Designing a minibinder for an ankyrin repeat protein

The target is an ankyrin repeat domain-containing protein from Actinomycetes, possibly a single domain of it.

Target sequence: MDDQGLDELRALAASGNRDAIDQLVELAGERGDTAELRRLADAGSRDAVDQLVELAGERGDTAELRRLADAGSRDAAEMLDEQGEAGQL

Starting binder: LSIATRAILLYYALKRPFRRELLEEYMRKMREAAEKGEDAEEAVKRIREEKERLEAEKDEKLREEAARRLA

A model of the two together, with the target as the first chain:
């Protein structure tokens, strides 16, 4: 997708177009763009939340997992419980 | 990583290509509905509902498959 198409997609998403939001989520996930994924998650995208959980889990990003669990992700909460156990010395 | 954490990560890896396939299918069906002159509001409702149904049905199977592969 060229830059003009991306700008149009972002404008549509900003106006609440659900198709545009879904497309932006997949693009952000391909790029690992957590800032964009977080913005889309805040806009209500469940898929964006799932992709953030995947990235945070892969990275061991405990702070992000905690935020996602607070936002309602059971997978993030599950990962946090296991990290707490693994971190015990 | 624990087995449970690895199962969750594998589930997401399996779900990603399926989610992308569903989005491509959704966009194709929306284009076809527009070409046929179908009412846009009715097409969105019908096609989005089908996409969500397929995703929900596959979701449980994908979690089971991830768990099986790591068992």
């Amino acid at each position: 997708m060229d830059d003009q198409g991306l700008d149009e997609l972002r404008a549509l998403a900003a106006s609440g177009n659900r198709d545009a939001i879904d497309q932006l989520v997949e693009l952000a996930g391909e790029r690992g763009d957590t800032a964009e994924l977080r913005r889309l998650a805040d806009a209500g995208s469940r898929d964006a939340v799932d992709q953030l959980v995947e990235l945070a889990g892969e990275r061991g990003d405990t702070a992000e997992l905690r935020r996602l669990a607070d936002a309602g992700s059971r997978d993030a909460a599950e990962m946090l419980d296991e990290q707490g156990e693994a971190g015990q010395l | 990583l624990s087995i449970a954490t690895r199962a969750i990560l594998l589930y997401y890896a399996l779900k990603r290509p399926f989610r992308r396939e569903l989005l491509e299918e959704y966009m194709r069906k929306m284009r076809e509905a527009a070409e046929k002159g179908e009412d846009a509001e009715e097409a969105v409702k019908r096609i989005r509902e089908e996409k969500e149904r397929l995703e929900a049905e596959k979701d449980e199977k994908l979690r089971e498959e991830a768990a099986r592969r790591l068992a």

All structures and changes in binding described here are computed, not measured.

Problem: Binder R16 and R20, on helix 1, form salt bridges, R16 with target E54 and R20 with target E26 and E30. On helix 2, R48 and E52 lie near target R18. R16A, R20E, R48A and E52D: keep or toss?

Solution: Toss; predicted binding worsens sharply, and no reliable pose emerges. Removing positive charge and adding a carboxylate beside the target's glutamates probably both hurt.

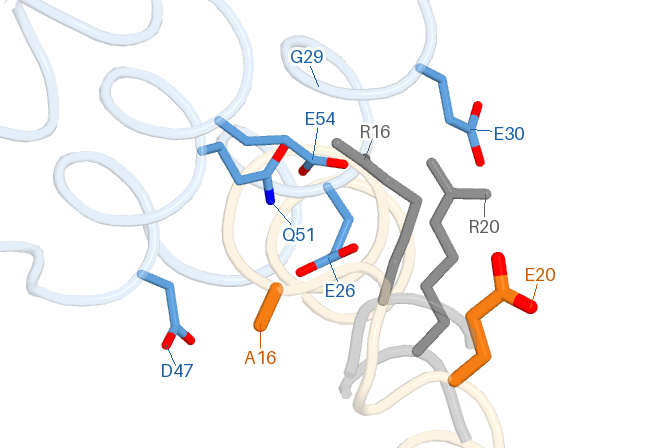
R20E and R16A near target E26, E30 and E54, overlaid on the earlier pose, with old side chains gray, new ones orange and target residues blue. Here and below, any dashes link polar atoms that lie close in one sampled model; the text goes by what most predictions agree on, which may be fewer bonds.

Problem: Binder L9 rests against target E54, G57, E58 and M79. Binder Y12 lies on target D50, V53 and E54 and hydrogen-bonds to D75. Binder A4 grazes target E78 and E82, and R16 pairs with target E54. If I introduce A4I, L9D, Y12K and R16N, does predicted binding go down?

Solution: Yes, steeply, and the model cannot place the binder with confidence. Aspartate among glutamates and the loss of the tyrosine ring are both plausible causes.

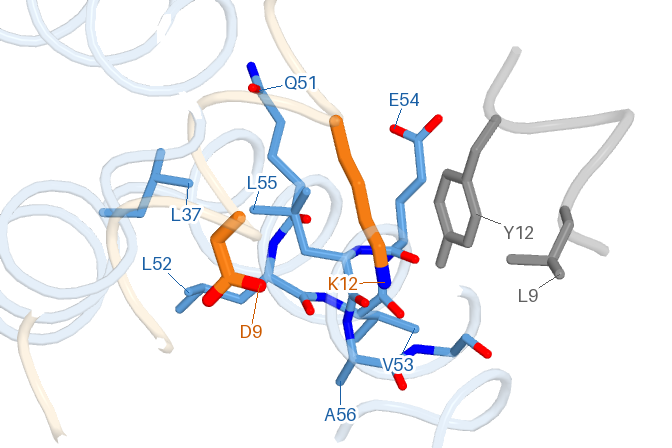
Y12K and L9D near target V53, E54 and G57, overlaid on the earlier pose.

Problem: Binder Y11 brushes target D75, and Y26 leans on target D19. Binder R16 bridges to target E54, while R48 sits near the similarly charged target R18. Is binding impaired by Y11F, R16K, Y26H and R48K?

Solution: No, it is predicted to be preserved. Binder K16 keeps the salt bridge, F11 still brushes target D75, H26 hydrogen-bonds to target D19, and K48 has no lasting contact. Conserving rings and charges seems sufficient here. Without a gain, the starting design remains the running best.

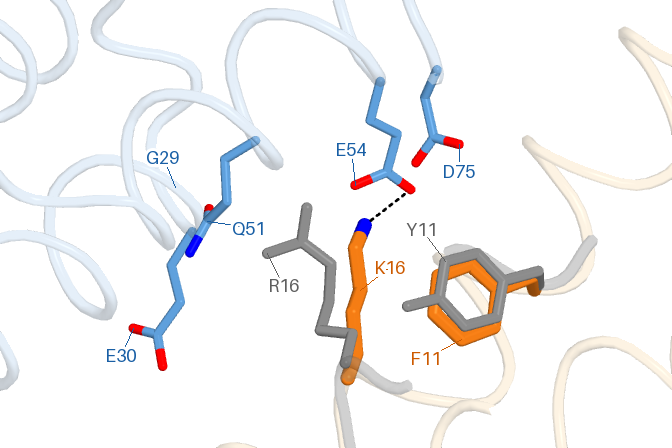
R16K and Y11F with target E54 and D75.

Problem: Binder T5 touches target M79 and hydrogen-bonds to E82. Binder P17 and V44 have no steady partner. Will T5I, P17E and V44Q let the binder engage the target more strongly?

Solution: Yes, more strongly in the prediction, and this variant becomes the running best. Binder I5 trades the hydrogen bonds for packing against target M79 and E82, Q44 hydrogen-bonds to target D19, and E17 makes no steady contact. Binder R20 lets go of target E30. Either greasy contact with methionine or the new amide could explain the gain.

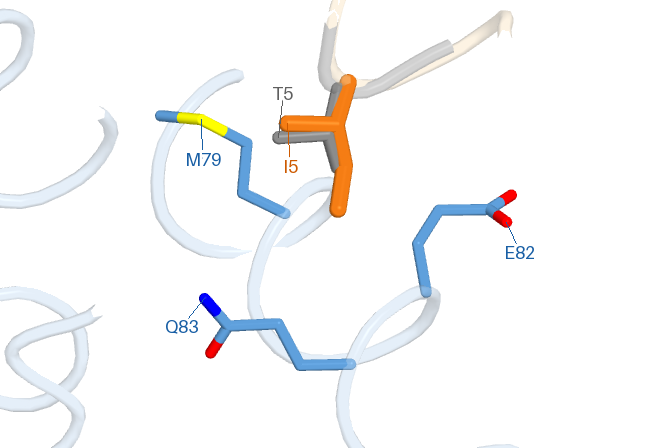
T5I with target M79, E82 and Q83.

Problem: Binder Q44 now hydrogen-bonds to target D19, and R16 and R63 form salt bridges with target E54 and D75, respectively. R16K, Q44Y and R63Q: keep or toss?

Solution: Toss; predicted binding falls heavily, leaving no dependable pose. Since R16K was tolerated in an earlier variant, suspicion falls on the bulky tyrosine or the lost charge at 63.

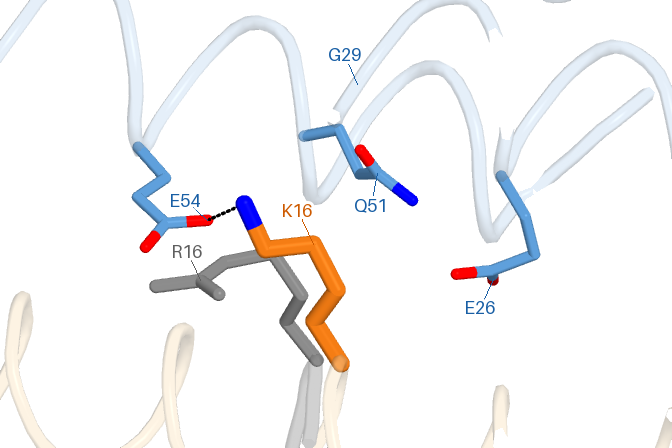
R16K with target E26, Q51 and E54.

Problem: Binder R19 forms salt bridges with target E26, D47 and D50. Binder L23 lies against target Q23 and E26, and A4 against target E82. If I introduce A4S, R19M and L23D, does binding go down?

Solution: Yes, it is predicted to drop greatly, and the pose becomes uncertain. Methionine cannot pair with carboxylates, and aspartate at 23 would likely repel the acids nearby.

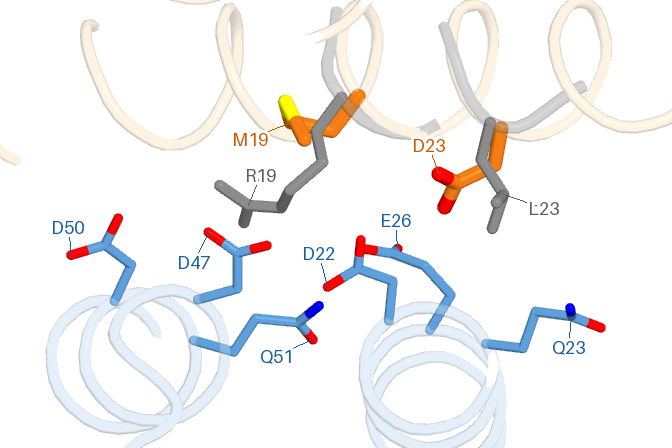
R19M and L23D near target D22, E26, D47 and D50, overlaid on the earlier pose.

Problem: Binder L9 covers target E54, G57, E58 and M79. Binder R19 pairs with target E26, D47 and D50, and R20 with target E26. Is binding impaired by L9I, R19L and R20H?

Solution: Yes, the prediction shows it impaired, so the running best stands. Binder I9 retains only target G57 and E58, L19 scarcely reaches target D47, and H20 hydrogen-bonds to target E26 in place of a salt bridge. Poorer packing and weaker charge attraction may both contribute.

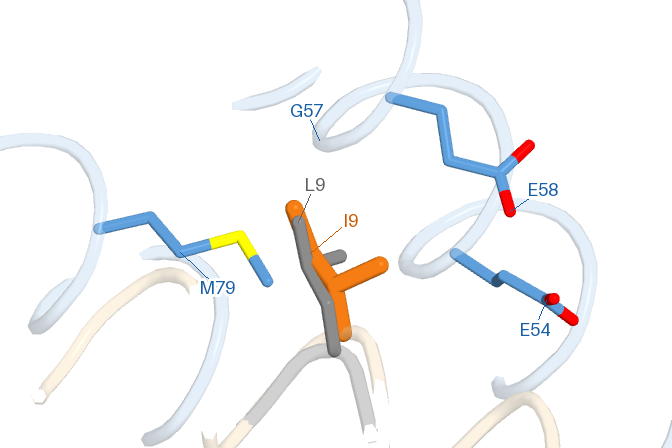
L9I with target E54, G57, E58 and M79.

Problem: Binder A13 skims target E54, which pairs with binder R16. Binder K15 bridges to target D50, and R48, beside target R18, now bridges to D19 and D22. Will A13D, K15E, R16K and R48W let the binder engage the target more strongly?

Solution: No, far less strongly by prediction, with no convincing pose. The new acids would face target acids, and tryptophan cannot replace arginine's salt bridges.

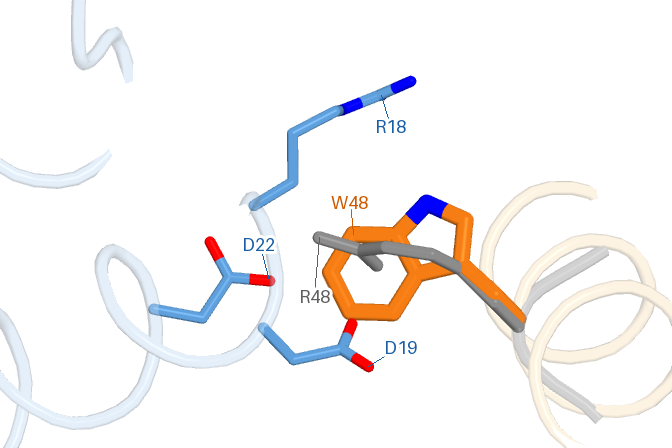
R48W near target R18, D19 and D22, overlaid on the earlier pose.

Problem: Binder I5 sits on target M79 and E82, K15 pairs with target D50, Q44 bonds to target D19, and E64 has no regular partner. I5S, K15R, Q44L and E64R: keep or toss?

Solution: Toss; modelled binding is much worse. Binder R15 retains the salt bridge, but S5 hardly reaches its neighbors, and neither L44 nor R64 holds a contact. Serine is probably too small, and leucine cannot hydrogen-bond to aspartate. Packing by binder R19, R20 and R48 also loosens.

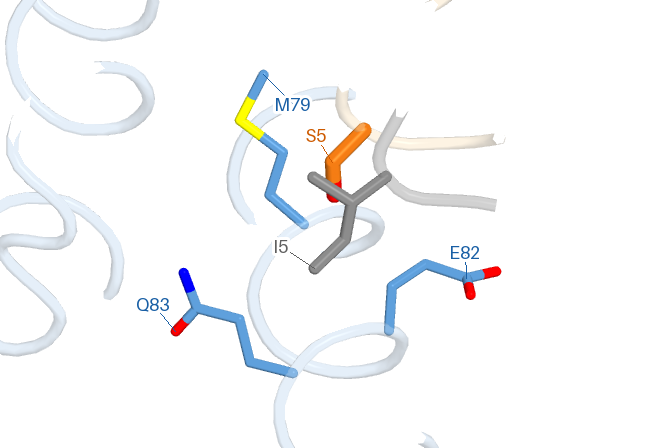
I5S with target M79, E82 and Q83.

Problem: Binder I5 packs against target M79 and E82. If I introduce I5L alone, does binding go down?

Solution: No, predicted binding holds steady, and the running best keeps I5. Leucine stays on target M79 but leaves E82, suggesting that nonpolar contact with the methionine matters more.

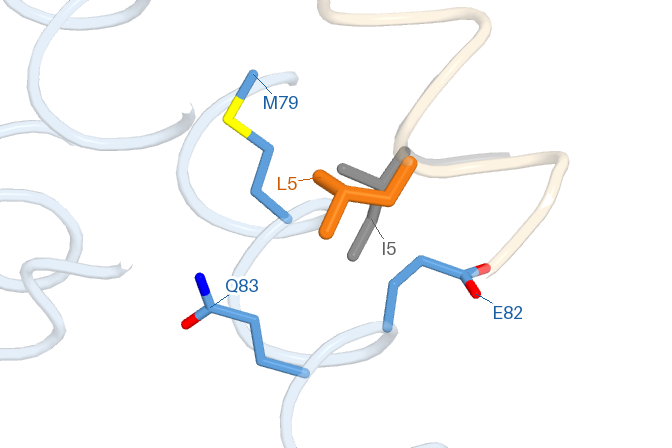
I5L with target M79, E82 and Q83.

Problem: Binder I8, on helix 1, nestles against target D75, E78 and M79. Is binding impaired by I8E?

Solution: Yes, severely in the prediction, and no trustworthy pose remains. This substitution suffices by itself, probably because it swaps hydrophobic packing for a negative charge among carboxylates.

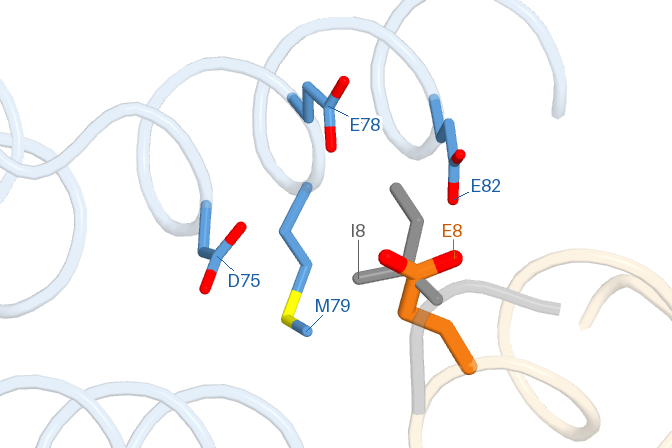
I8E with target D75, E78, M79 and E82.

Problem: Binder I5 and L9 both touch target M79, Y12 spans target D50, V53, E54 and D75, and R16 pairs with target E54. Will I5H, L9H, Y12A and R16L let the binder engage the target more strongly?

Solution: No, much less strongly is the prediction, and the binder finds no settled position. Polar rings replace greasy side chains while the tyrosine and a charge disappear, so no single cause can be assigned.

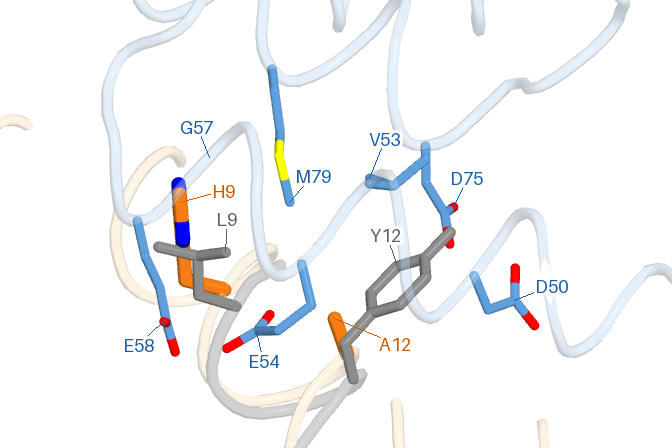
L9H and Y12A with target V53, E54, G57, D75 and M79.

Problem: Binder L9, Y12 and R16 all contact target E54, Y12 also reaches target V53 and D75, and R19 pairs with target E26, D47 and D50. L9F, Y12H, R16K and R19L: keep or toss?

Solution: Toss; computed binding worsens greatly. Binder F9 loses target E54, and H12 keeps the bond to target D75 but loses V53. Binder K16 turns to the backbone of target G29, and L19 merely rests on target D47. The vanished salt bridges are a likely factor.

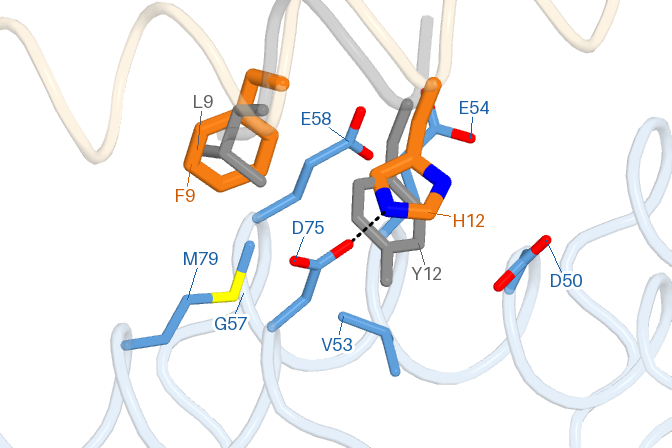
Y12H and L9F with target D50, V53, E54, G57, D75 and M79.

Problem: Binder M27, on helix 1, only grazes target Q23, while A7, A40 and I47 have no steady contacts. If I introduce A7S, M27F, A40P and I47L, does binding go down?

Solution: No, predicted binding goes up, making this the running best. Binder F27 lies against target D19 and Q23, although R20 loses its hold on target E26. The broad ring plausibly helps, but the other substitutions, still without contacts, could act through the binder's fold.

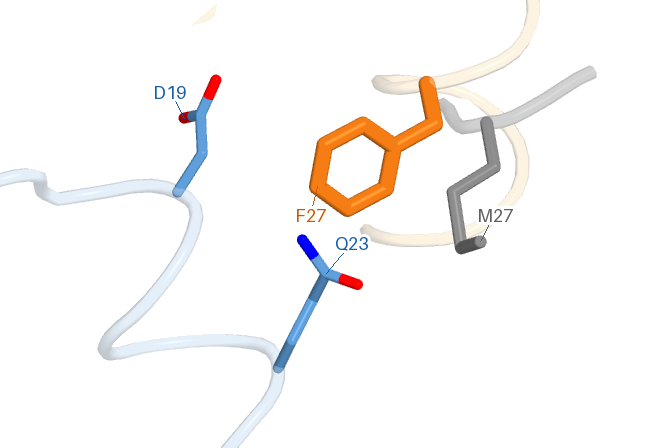
M27F with target D19 and Q23.

Problem: Binder L1, in the N-terminal loop, has no consistent contact with the target. Is binding impaired by L1Q?

Solution: Not at all; it is predicted to be enhanced, and Q1 joins the running best. The glutamine only brushes target G57 and E58, so contacts do little to explain the gain.

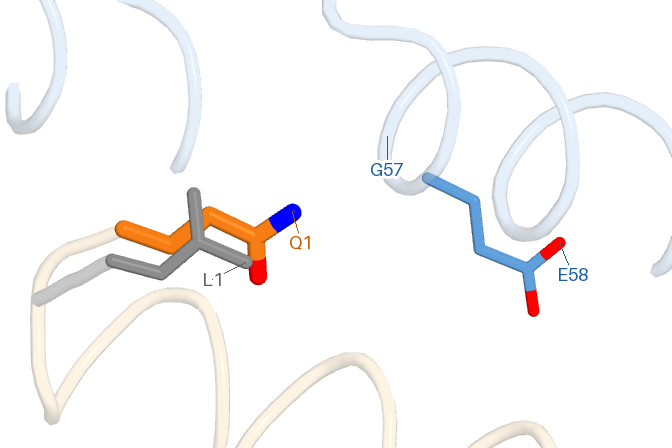
L1Q with target G57 and E58.

Problem: In the running best, binder R19 lies along target D47 and forms salt bridges with D47 and D50. Will R19L alone let the binder engage the target more strongly?

Solution: No, far less strongly according to the model. Leucine barely reaches target D47, and binder K15 stops packing against target D50. Every variant that removed this arginine fared worse, to differing degrees, suggesting that the site needs its charge and reach.

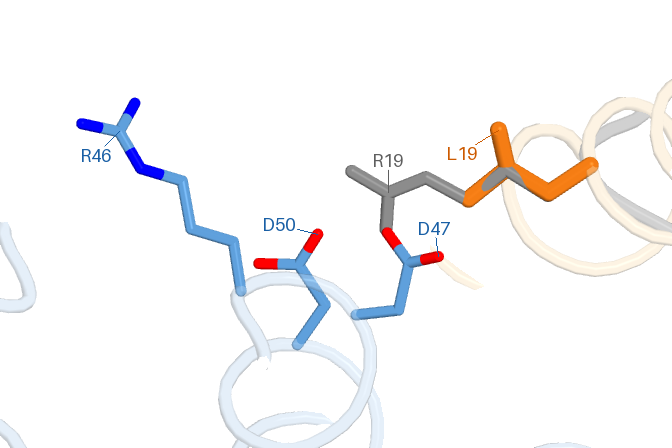
R19L with target R46, D47 and D50.

The overall best design carries L1Q, T5I, A7S, P17E, M27F, A40P, V44Q and I47L. It is predicted to bind far better than the starting design, with a confidently modelled interface.

Final binder: QSIAIRSILLYYALKREFRRELLEEYFRKMREAAEKGEDPEEAQKRLREEKERLEAEKDEKLREEAARRLA

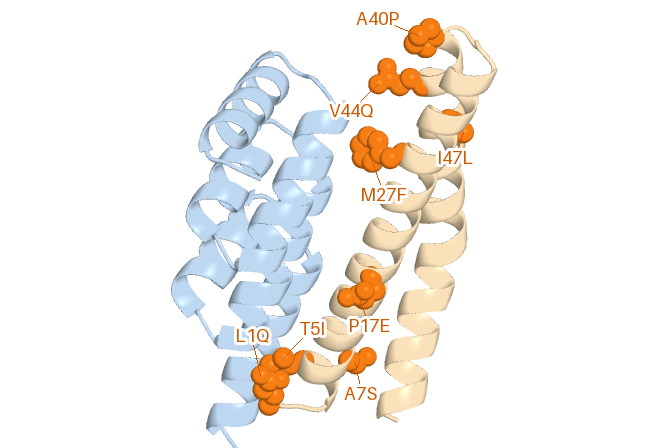
The final complex, with the target pale blue, the binder pale orange and side chains that differ from the start as orange spheres.

The predictions favor a binder whose first helix combines nonpolar packing with positive charge. Around target M79, they favor isoleucine or leucine at binder position 5, isoleucine at 8 and leucine at 9, followed by Y12 lying across target V53 and bonding to D75. Binder R19 should face target D47 and D50, with K15 and R16 pairing with target D50 and E54. Farther along, binder Y26, F27 and Q44 gather around target D19, while R48 pairs with target D19 and D22, and R63 with target D75. Glutamine is favored over leucine at binder position 1, for unclear reasons.

The clearest things to avoid are glutamate at binder position 8 and leucine at 19, each tested alone. Variants with several substitutions also argue against placing acids opposite this acidic surface, shrinking positions 5 or 12, or giving up the hydrogen bond at 44.